# Designing a minibinder against an LprI-like domain

The target is a protein from Algibacter mikhailovii that contains a lysozyme inhibitor LprI-like N-terminal domain, and the sequence used may cover just one domain. The binding site is mostly helical, with hydrophobic patches set among charged and polar side chains. The starting design was a three-helix minibinder of 91 residues.

Every structure and binding effect described here, however plausible, was computed and not measured.

Target: MCNSENLSMKLTFGLFFLLILNINSQNLSHELEIIEKENQECLDKGKFMFNCSVKYYQENDSLLNIVYNKIERNLNSEEKLKIRESQIEWLELRDKEFKKINSENTGFGNGLDDKMFKYQKKAEFVSERIKYLINEFLKALGE

Starting binder: NSDEKLEKARKKMSEIFDQRYNVTQEIDEEEDDEELKELRRELYELMDEVEEIYEKAKKKSDVDEVEKIYSTLFDEYMDRVDARRLEELLQ

This is the structural model for those sequences.
């Protein structure tokens, strides 16, 4: 039989755990904002914009891995399997989207300017997955 | 001559892309937030390094050929990173 004191301790621990997860999701959302700001500042300089796009893509790709690993480490075995399957499915969607982006006529020819535009779009696609994972798995766990 | 300068630039850029690949692997294996920040800084330094080689090569050789080399090496690097991450996920 659960008494009121034992139940209060369980509720207090649950609220503390939810707060810790919420703080982690706020930190990761802030990292994404920094990446966005740095990309815009890089592009605004108008110099070596292909490198801006590469950095933007790589920062999003790296952050995606960080976010995925933080989620996975905090899940039980059943939930780990679910997130792994979700990530595999997303990678298939990414591959299809990247092929679509690669085939687009950008009007910039076939050089680095073309790749710059395409890597900006690829980075945006990865960024949307990061936002999804933060919102659905880190913030939801905190609720 | 021109061909020798292009091949020298290709080799230098390829070596940097190999180093970048290794750093991405360290990033993917690291759990400590402060170490991850240091590894990301290292990755960005390598990006700046290959950019310097690329810019110097464009002054010494045909711009279109240097651009093609850089683009090809970059695509190969990204494919390697993607392939490793997929393999690790499936295991």
């Amino acid at each position: 039989m659960c008494n009121s004191e034992n139940l209060s301790m369980k509720l207090t621990f649950g609220l503390f755990f939810l707060l810790i997860l919420n703080i982690n999701s706020q930190n990761l959302s802030h990292e994404l904002e920094i990446i966005e700001k740095e990309n815009q500042e890089c592009l605004d300089k108008g110099k070596f914009m292909f490198n801006c796009s590469v950095k933007y893509y790589q920062e999003n790709d790296s952050l995606l891995n960080i976010v995925y690993n933080k989620i996975e480490r905090n899940l039980n075995s059943e939930e780990k399997l679910k997130i792994r399957e979700s990530q595999i499915e997303w990678l298939e969607l990414r591959d299809k989207e990247f092929k679509k982006i690669n085939s687009e006529n950008t009007g910039f020819g076939n050089g680095l300017d073309d790749k710059m535009f395409k890597y900006q779009k690829k980075a945006e696609f990865v960024s949307e997955r990061i936002k999804y994972l933060i919102n659905e798995f880190l913030k939801a766990l905190g609720e | 001559n021109s061909d020798e300068k292009l091949e020298k630039a290709r080799k230098k850029m390829s070596e940097i892309f190999d180093q970048r690949y290794n750093v991405t692997q360290e990033i993917d294996e690291e759990e400590d937030d402060e170490e991850l920040k240091e590894l990301r800084r290292e990755l960005y330094e390598l990006m700046d390094e290959v950019e310097e080689i690329y810019e110097k090569a464009k002054k010494k050789s045909d711009v279109d050929e240097v651009e093609k080399i850089y683009s090809t090496l970059f695509d190969e690097y990204m494919d390697r990173v993607d392939a490793r991450r997929l393999e690790e996920l499936l295991q």

In the starting model, the binder's second and third helices made most of the contacts, reaching from the target's Phe48 and Leu112 at one end to its Arg73 and Ile88 at the other. Each mutant was made from the best design so far and compared with it.

## 1. I27T/Y54R

This mutant ranked worse and was dropped. The binder's Ile27, in helix 1, had grazed the target's Ser62, while Tyr54, in helix 2, had rested against the target's Leu112. Both mutations made those spots more polar, and the mutant could not be placed reliably on the target. Either or both could have been responsible.

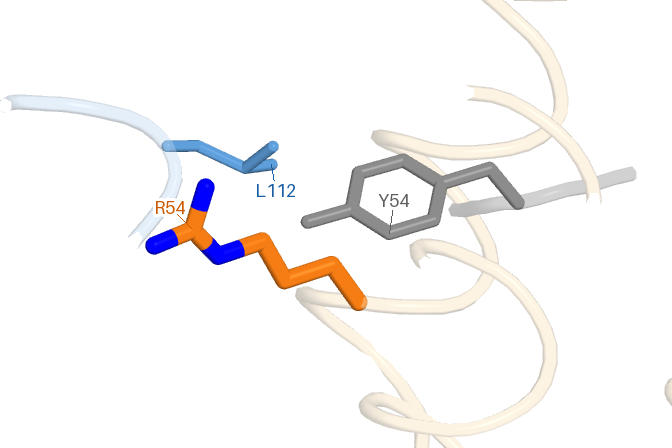
Y54R near the target's Leu112, with the mutant laid onto the earlier pose and, as in all close-ups, the old side chain gray, the new one orange and target residues blue. The close-ups each come from a single predicted structure, whose polar contacts are dashed; only those that persist from model to model count as bonds in the text.

## 2. I27N

Predicted binding was sharply reduced, so Ile27 stayed. Again the model found no trustworthy placement. Losing a faint contact with the target's Ser62 hardly explains so much damage. Isoleucine may help hold the binder's helices together, a job that suits polar, helix-unfriendly asparagine poorly.

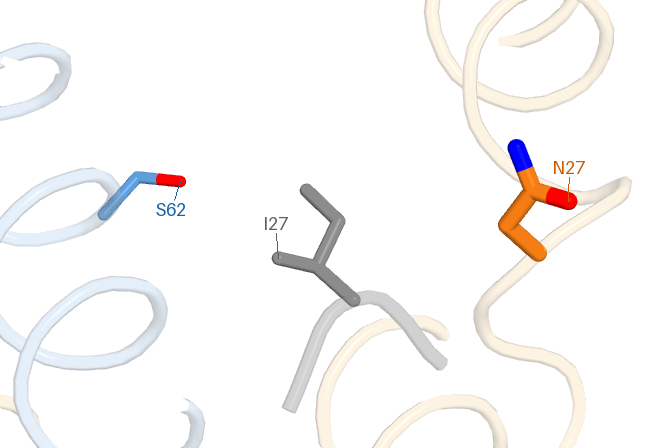
I27N near the target's Ser62, with the mutant laid onto the earlier pose.

## 3. M47Q

M47Q came out far ahead in the prediction and became the best design so far. In helix 2, methionine had lain against the target's Val54 and Lys55, whereas glutamine only brushed Asn51 and Val54. Elsewhere, the binder's Arg40 gained contact with the target's Ile66 and Ser71 with its Phe50, while Leu36 lost touch with Ile66.

An amide may suit the polar surroundings of the target's Val54, but the contacts alone do not account for a gain this large.

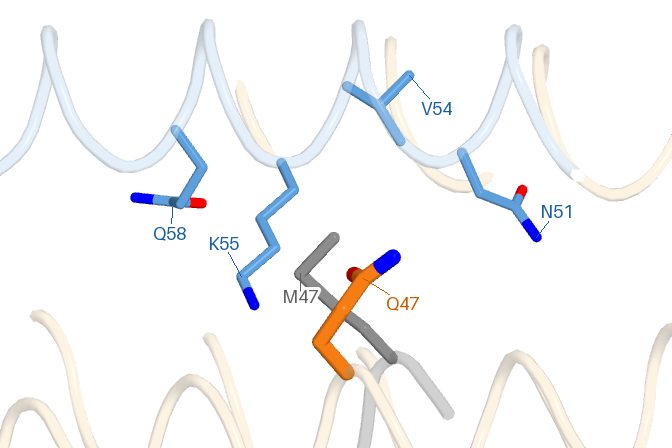
M47Q with the target's Asn51, Val54, Lys55 and Gln58.

## 4. Y77L

The leucine mutant ranked better and was carried forward. Tyr77, in helix 3, had leaned on the target's Gln58 and hydrogen-bonded to it. Leucine scarcely reached that residue, and the binder's Leu36 regained its contact with the target's Ile66. The hydrogen bond was evidently dispensable, and a smaller, helix-friendly side chain may have let the surfaces settle together.

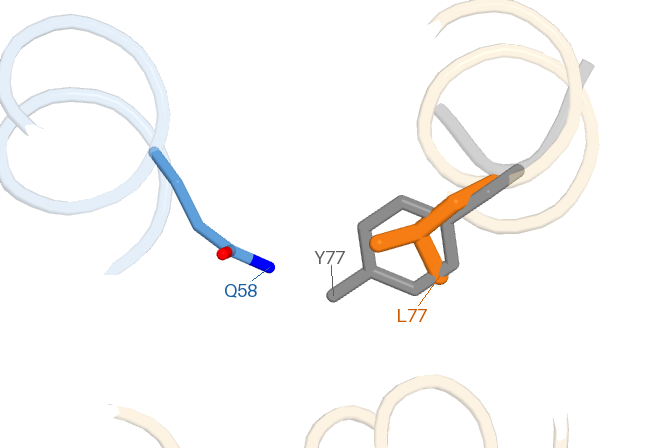
Y77L beside the target's Gln58.

## 5. Q47F

Q47F was expected to be a much weaker binder and was discarded. Glutamine at this point lay against the target's Lys55, and phenylalanine touched Asn51 and Val54 as well. However, the binder moved on the target: its Asp28 lost hydrogen bonds to the target's Asn65 and Asn69, and its Glu31 left the target's Arg73. With these neighbours, the ring seems to have fitted only at the expense of distant contacts.

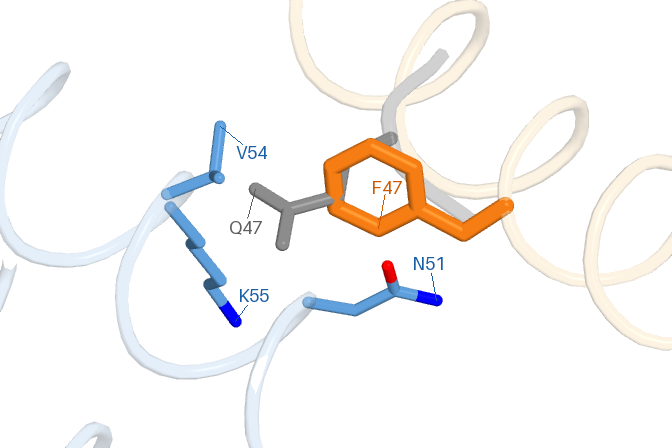
Q47F with the target's Asn51, Val54 and Lys55, the old binder laid onto the new pose.

## 6. E55K

Reversing this charge in helix 2 left predicted binding essentially unchanged, and Glu55 was retained. Lysine lay against the target's Phe48 just as glutamate had. That contact probably uses the hydrocarbon stem common to both side chains, leaving the charge with little role.

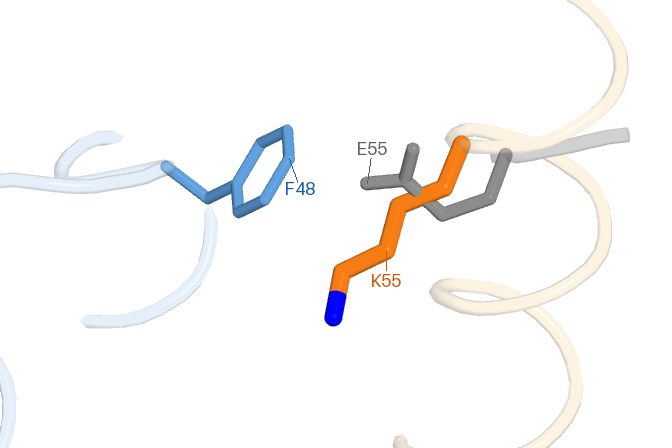
E55K next to the target's Phe48.

## 7. L89D

This mutant underperformed badly in silico and was set aside. Leu89, near the end of helix 3, had nestled among the target's Tyr68, Arg84, Gln87 and Ile88. Aspartate held no lasting contact, and the binder changed position, losing the hydrogen bond from its Asp28 to the target's Asn65, among other contacts. A short, charged side chain probably cannot cover this partly hydrophobic patch.

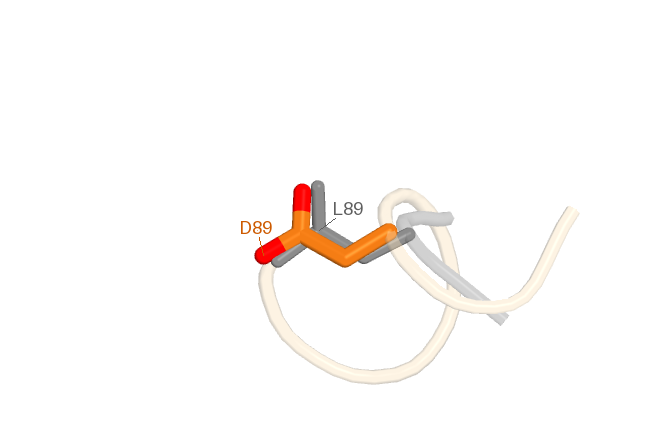
L89D, with the old binder laid onto the new pose and no target residue near enough to draw.

## 8. E55D/D75N

The pair came out behind in the prediction and was not kept. The shorter Asp55 fell away from the target's Phe48. In helix 3, Asn75 preserved a hydrogen bond to the target's Tyr119 but, being neutral, gave up the salt bridge to its Lys115. The binder's Ser71 also lost its hydrogen bond to that lysine. The cost cannot be assigned to either mutation alone.

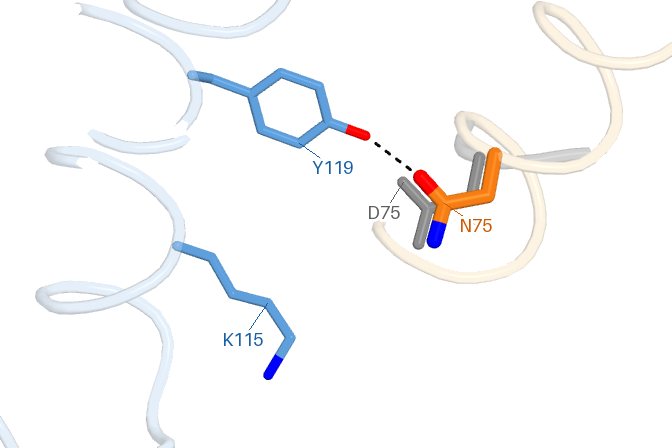
D75N with the target's Lys115 and Tyr119.

## 9. E67D

E67D ranked about level, so the best design so far stood. Glutamate and aspartate both sat against the target's Leu112 from helix 3, suggesting that the extra length of glutamate added little.

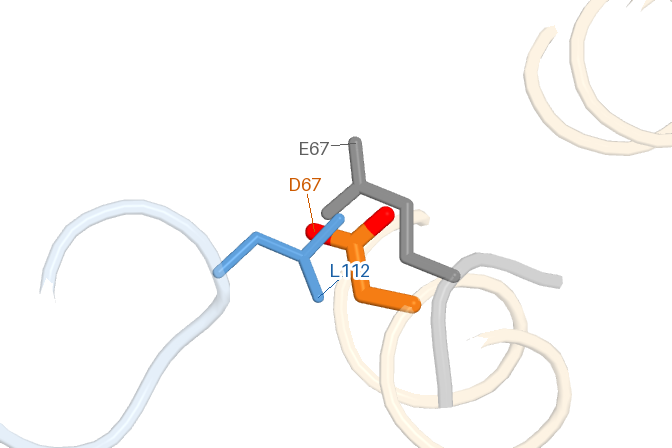
E67D beside the target's Leu112.

## 10. R20Q/E67G

Predicted binding improved, and both mutations were carried forward. In helix 1, Gln20 kept the hydrogen bond that arginine had made to the target's Gln58, while Gly67 gave up most of the contact with its Leu112. The binder's Glu51 gained contact with the target's Phe48 and a hydrogen bond to its Asn51, and Gln47 settled against its Val54. Meanwhile, the binder's Glu55 loosened from Phe48.

Removing an acid from beside a leucine may have helped, as may the neutral amide at position 20, but neither mutation was tested alone.

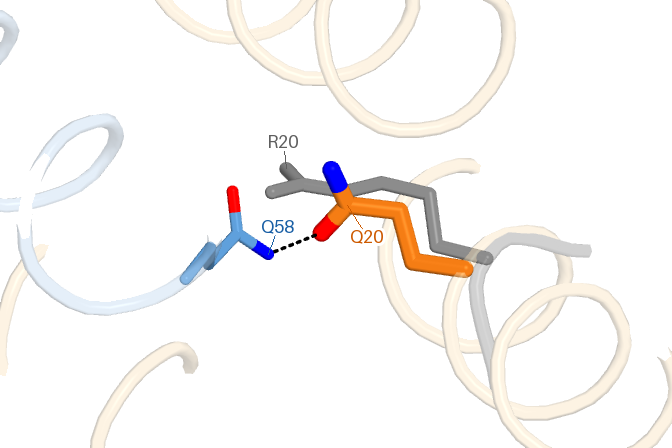
R20Q with the target's Gln58.

## 11. F74L/L89R

This mutant performed about the same in silico and was not adopted. In helix 3, Leu74 kept phenylalanine's contacts with the target's Val54 and Tyr119, lost Tyr57 and Gln58, and picked up Phe50. Arg89 still lay against the target's Tyr68, Gln87 and Ile88. Unlike aspartate, arginine has a long hydrocarbon stem, which may stand in for leucine.

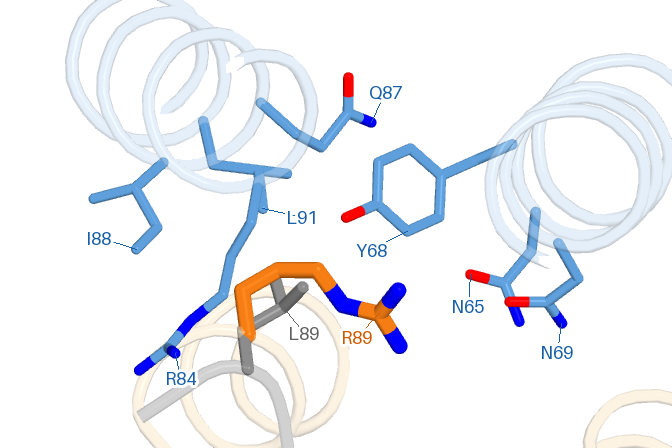
L89R among the target's Asn65, Tyr68, Asn69, Arg84, Gln87, Ile88 and Leu91.

## 12. E55Q/D82Q

The prediction showed no real change, and neither mutation was kept. Gln55 made fuller contact with the target's Phe48. In helix 3, Asp82 had formed a salt bridge with the target's Arg94 while sitting close to its like-charged Asp61. Glutamine hydrogen-bonded to both, so relief from repulsion may have offset the lost salt bridge.

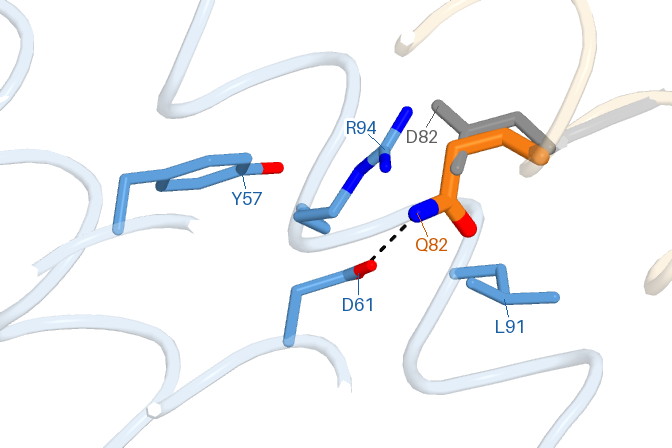
D82Q with the target's Tyr57, Asp61, Leu91 and Arg94.

## 13. Y44L/Q47F

These helix 2 mutations together ranked about even with the best design so far, which stayed in place. Leu44 covered the target's Lys55 and Glu59 as tyrosine had. Phe47 lay against the target's Val54, Lys55 and Gln58, without glutamine's hydrogen bond to Gln58.

The heavy penalty of mutant 5 did not recur. The smaller Leu44, a helical turn away, may have made room for the ring, though the design had also acquired R20Q/E67G since then.

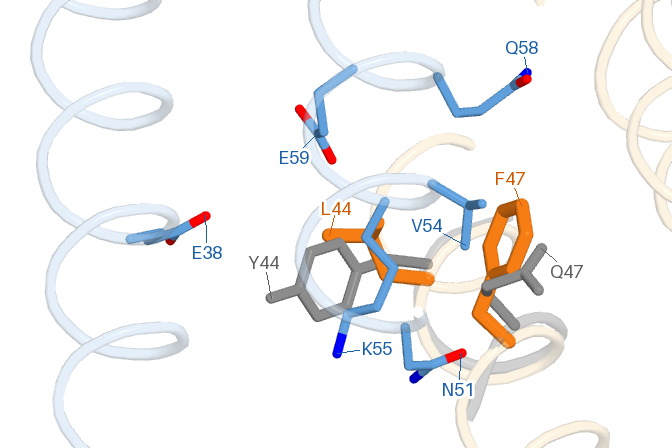
Y44L/Q47F with the target's Glu38, Asn51, Val54, Lys55, Gln58 and Glu59.

## 14. D82K

D82K was expected to bind about as well, and Asp82 remained. Lysine exchanged the salt bridge with the target's Arg94 for one with its Asp95, and lay along Leu91 and Arg94. With both charges on offer, this part of the target appears to accommodate either sign.

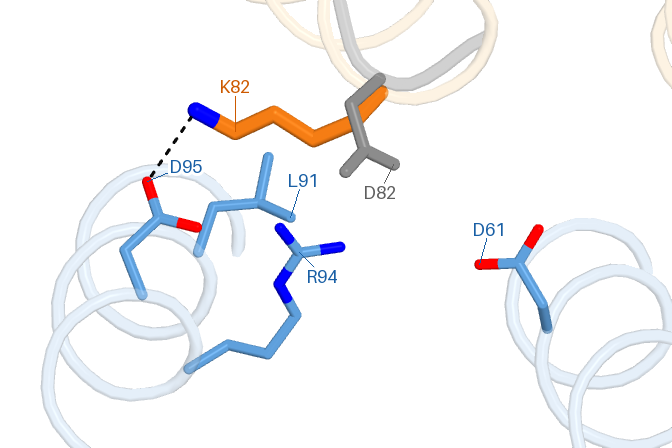
D82K with the target's Asp61, Leu91, Arg94 and Asp95.

## 15. L43M/D82S

Predicted binding held steady, and the pair was left behind. In helix 2, leucine had skimmed the target's Gln58 and Ser62, and methionine skimmed only Gln58. Ser82 hydrogen-bonded to the target's Arg94 with no charge to repel its Asp61, another apparently even trade.

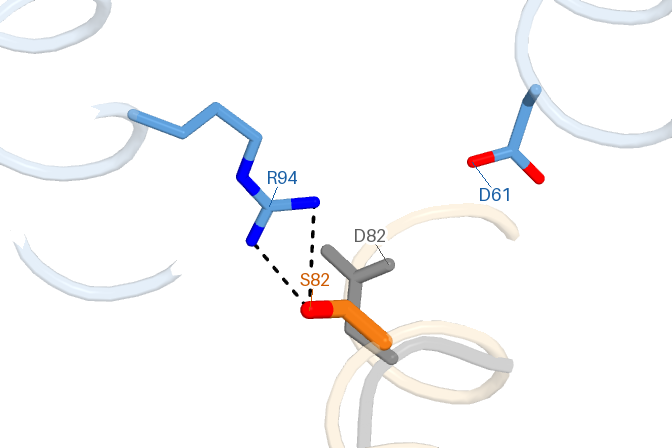
D82S with the target's Asp61 and Arg94.

## 16. Y44A

The alanine mutant came out neither ahead nor behind in the prediction and was not taken up. Tyr44 had stretched over the target's Lys55 and Glu59, while alanine made only glancing contact with Lys55. Although it sat in the interface, the ring apparently contributed little.

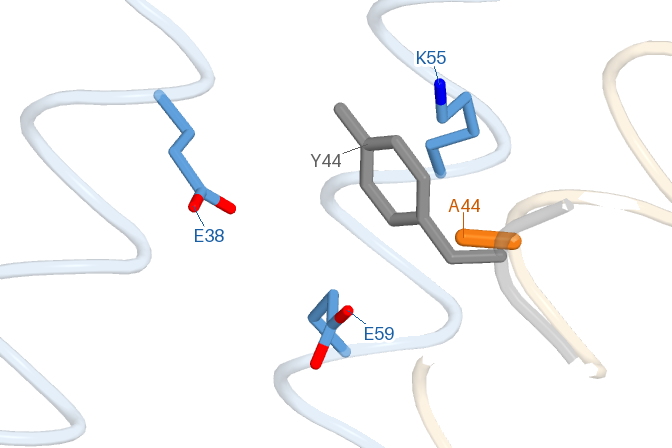
Y44A with the target's Glu38, Lys55 and Glu59.

## The final design

The best design overall was mutant 10, carrying R20Q/M47Q/E67G/Y77L. It ranked far better than the start, and its interface was predicted with confidence.

Final binder: NSDEKLEKARKKMSEIFDQQYNVTQEIDEEEDDEELKELRRELYELQDEVEEIYEKAKKKSDVDEVGKIYSTLFDELMDRVDARRLEELLQ

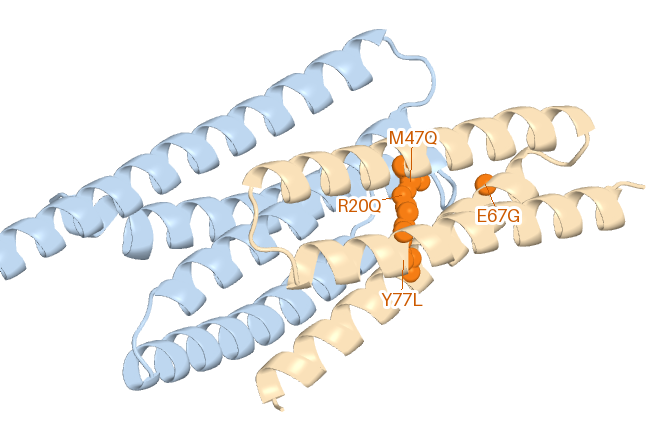
The final complex, with the target pale blue, the binder pale orange and the side chains that differ from the start as orange spheres.

## What this target wants

The predictions favor a binder that covers the target's hydrophobic patches at both ends of the site and in between. Binder position 89 needs enough hydrocarbon to cover the target's Tyr68 and Ile88: leucine served, and arginine was tolerated alongside F74L. Position 27 favors isoleucine, which met the target's Ile66 in the final model. The binder's Phe74 covered the target's Val54 and Tyr119, while Tyr54 and Tyr70 met its Phe48, though none of these was tested alone.

Around the target's Gln58, the predictions favor moderate size, with glutamine at binder position 47 and leucine at 77. Gln20 and Gly67 are supported only as a pair. Salt bridges from the binder's Asp33, Asp48 and Arg85 to the target's Lys70, Lys55 and Asp61 were present in both the starting and final models, but went untested.

Binder positions 44 and 82 look permissive, as does the charge at 55. The predictions argue against asparagine at 27, aspartate at 89, phenylalanine at 47 while Tyr44 remains, and the pairs I27T/Y54R and E55D/D75N.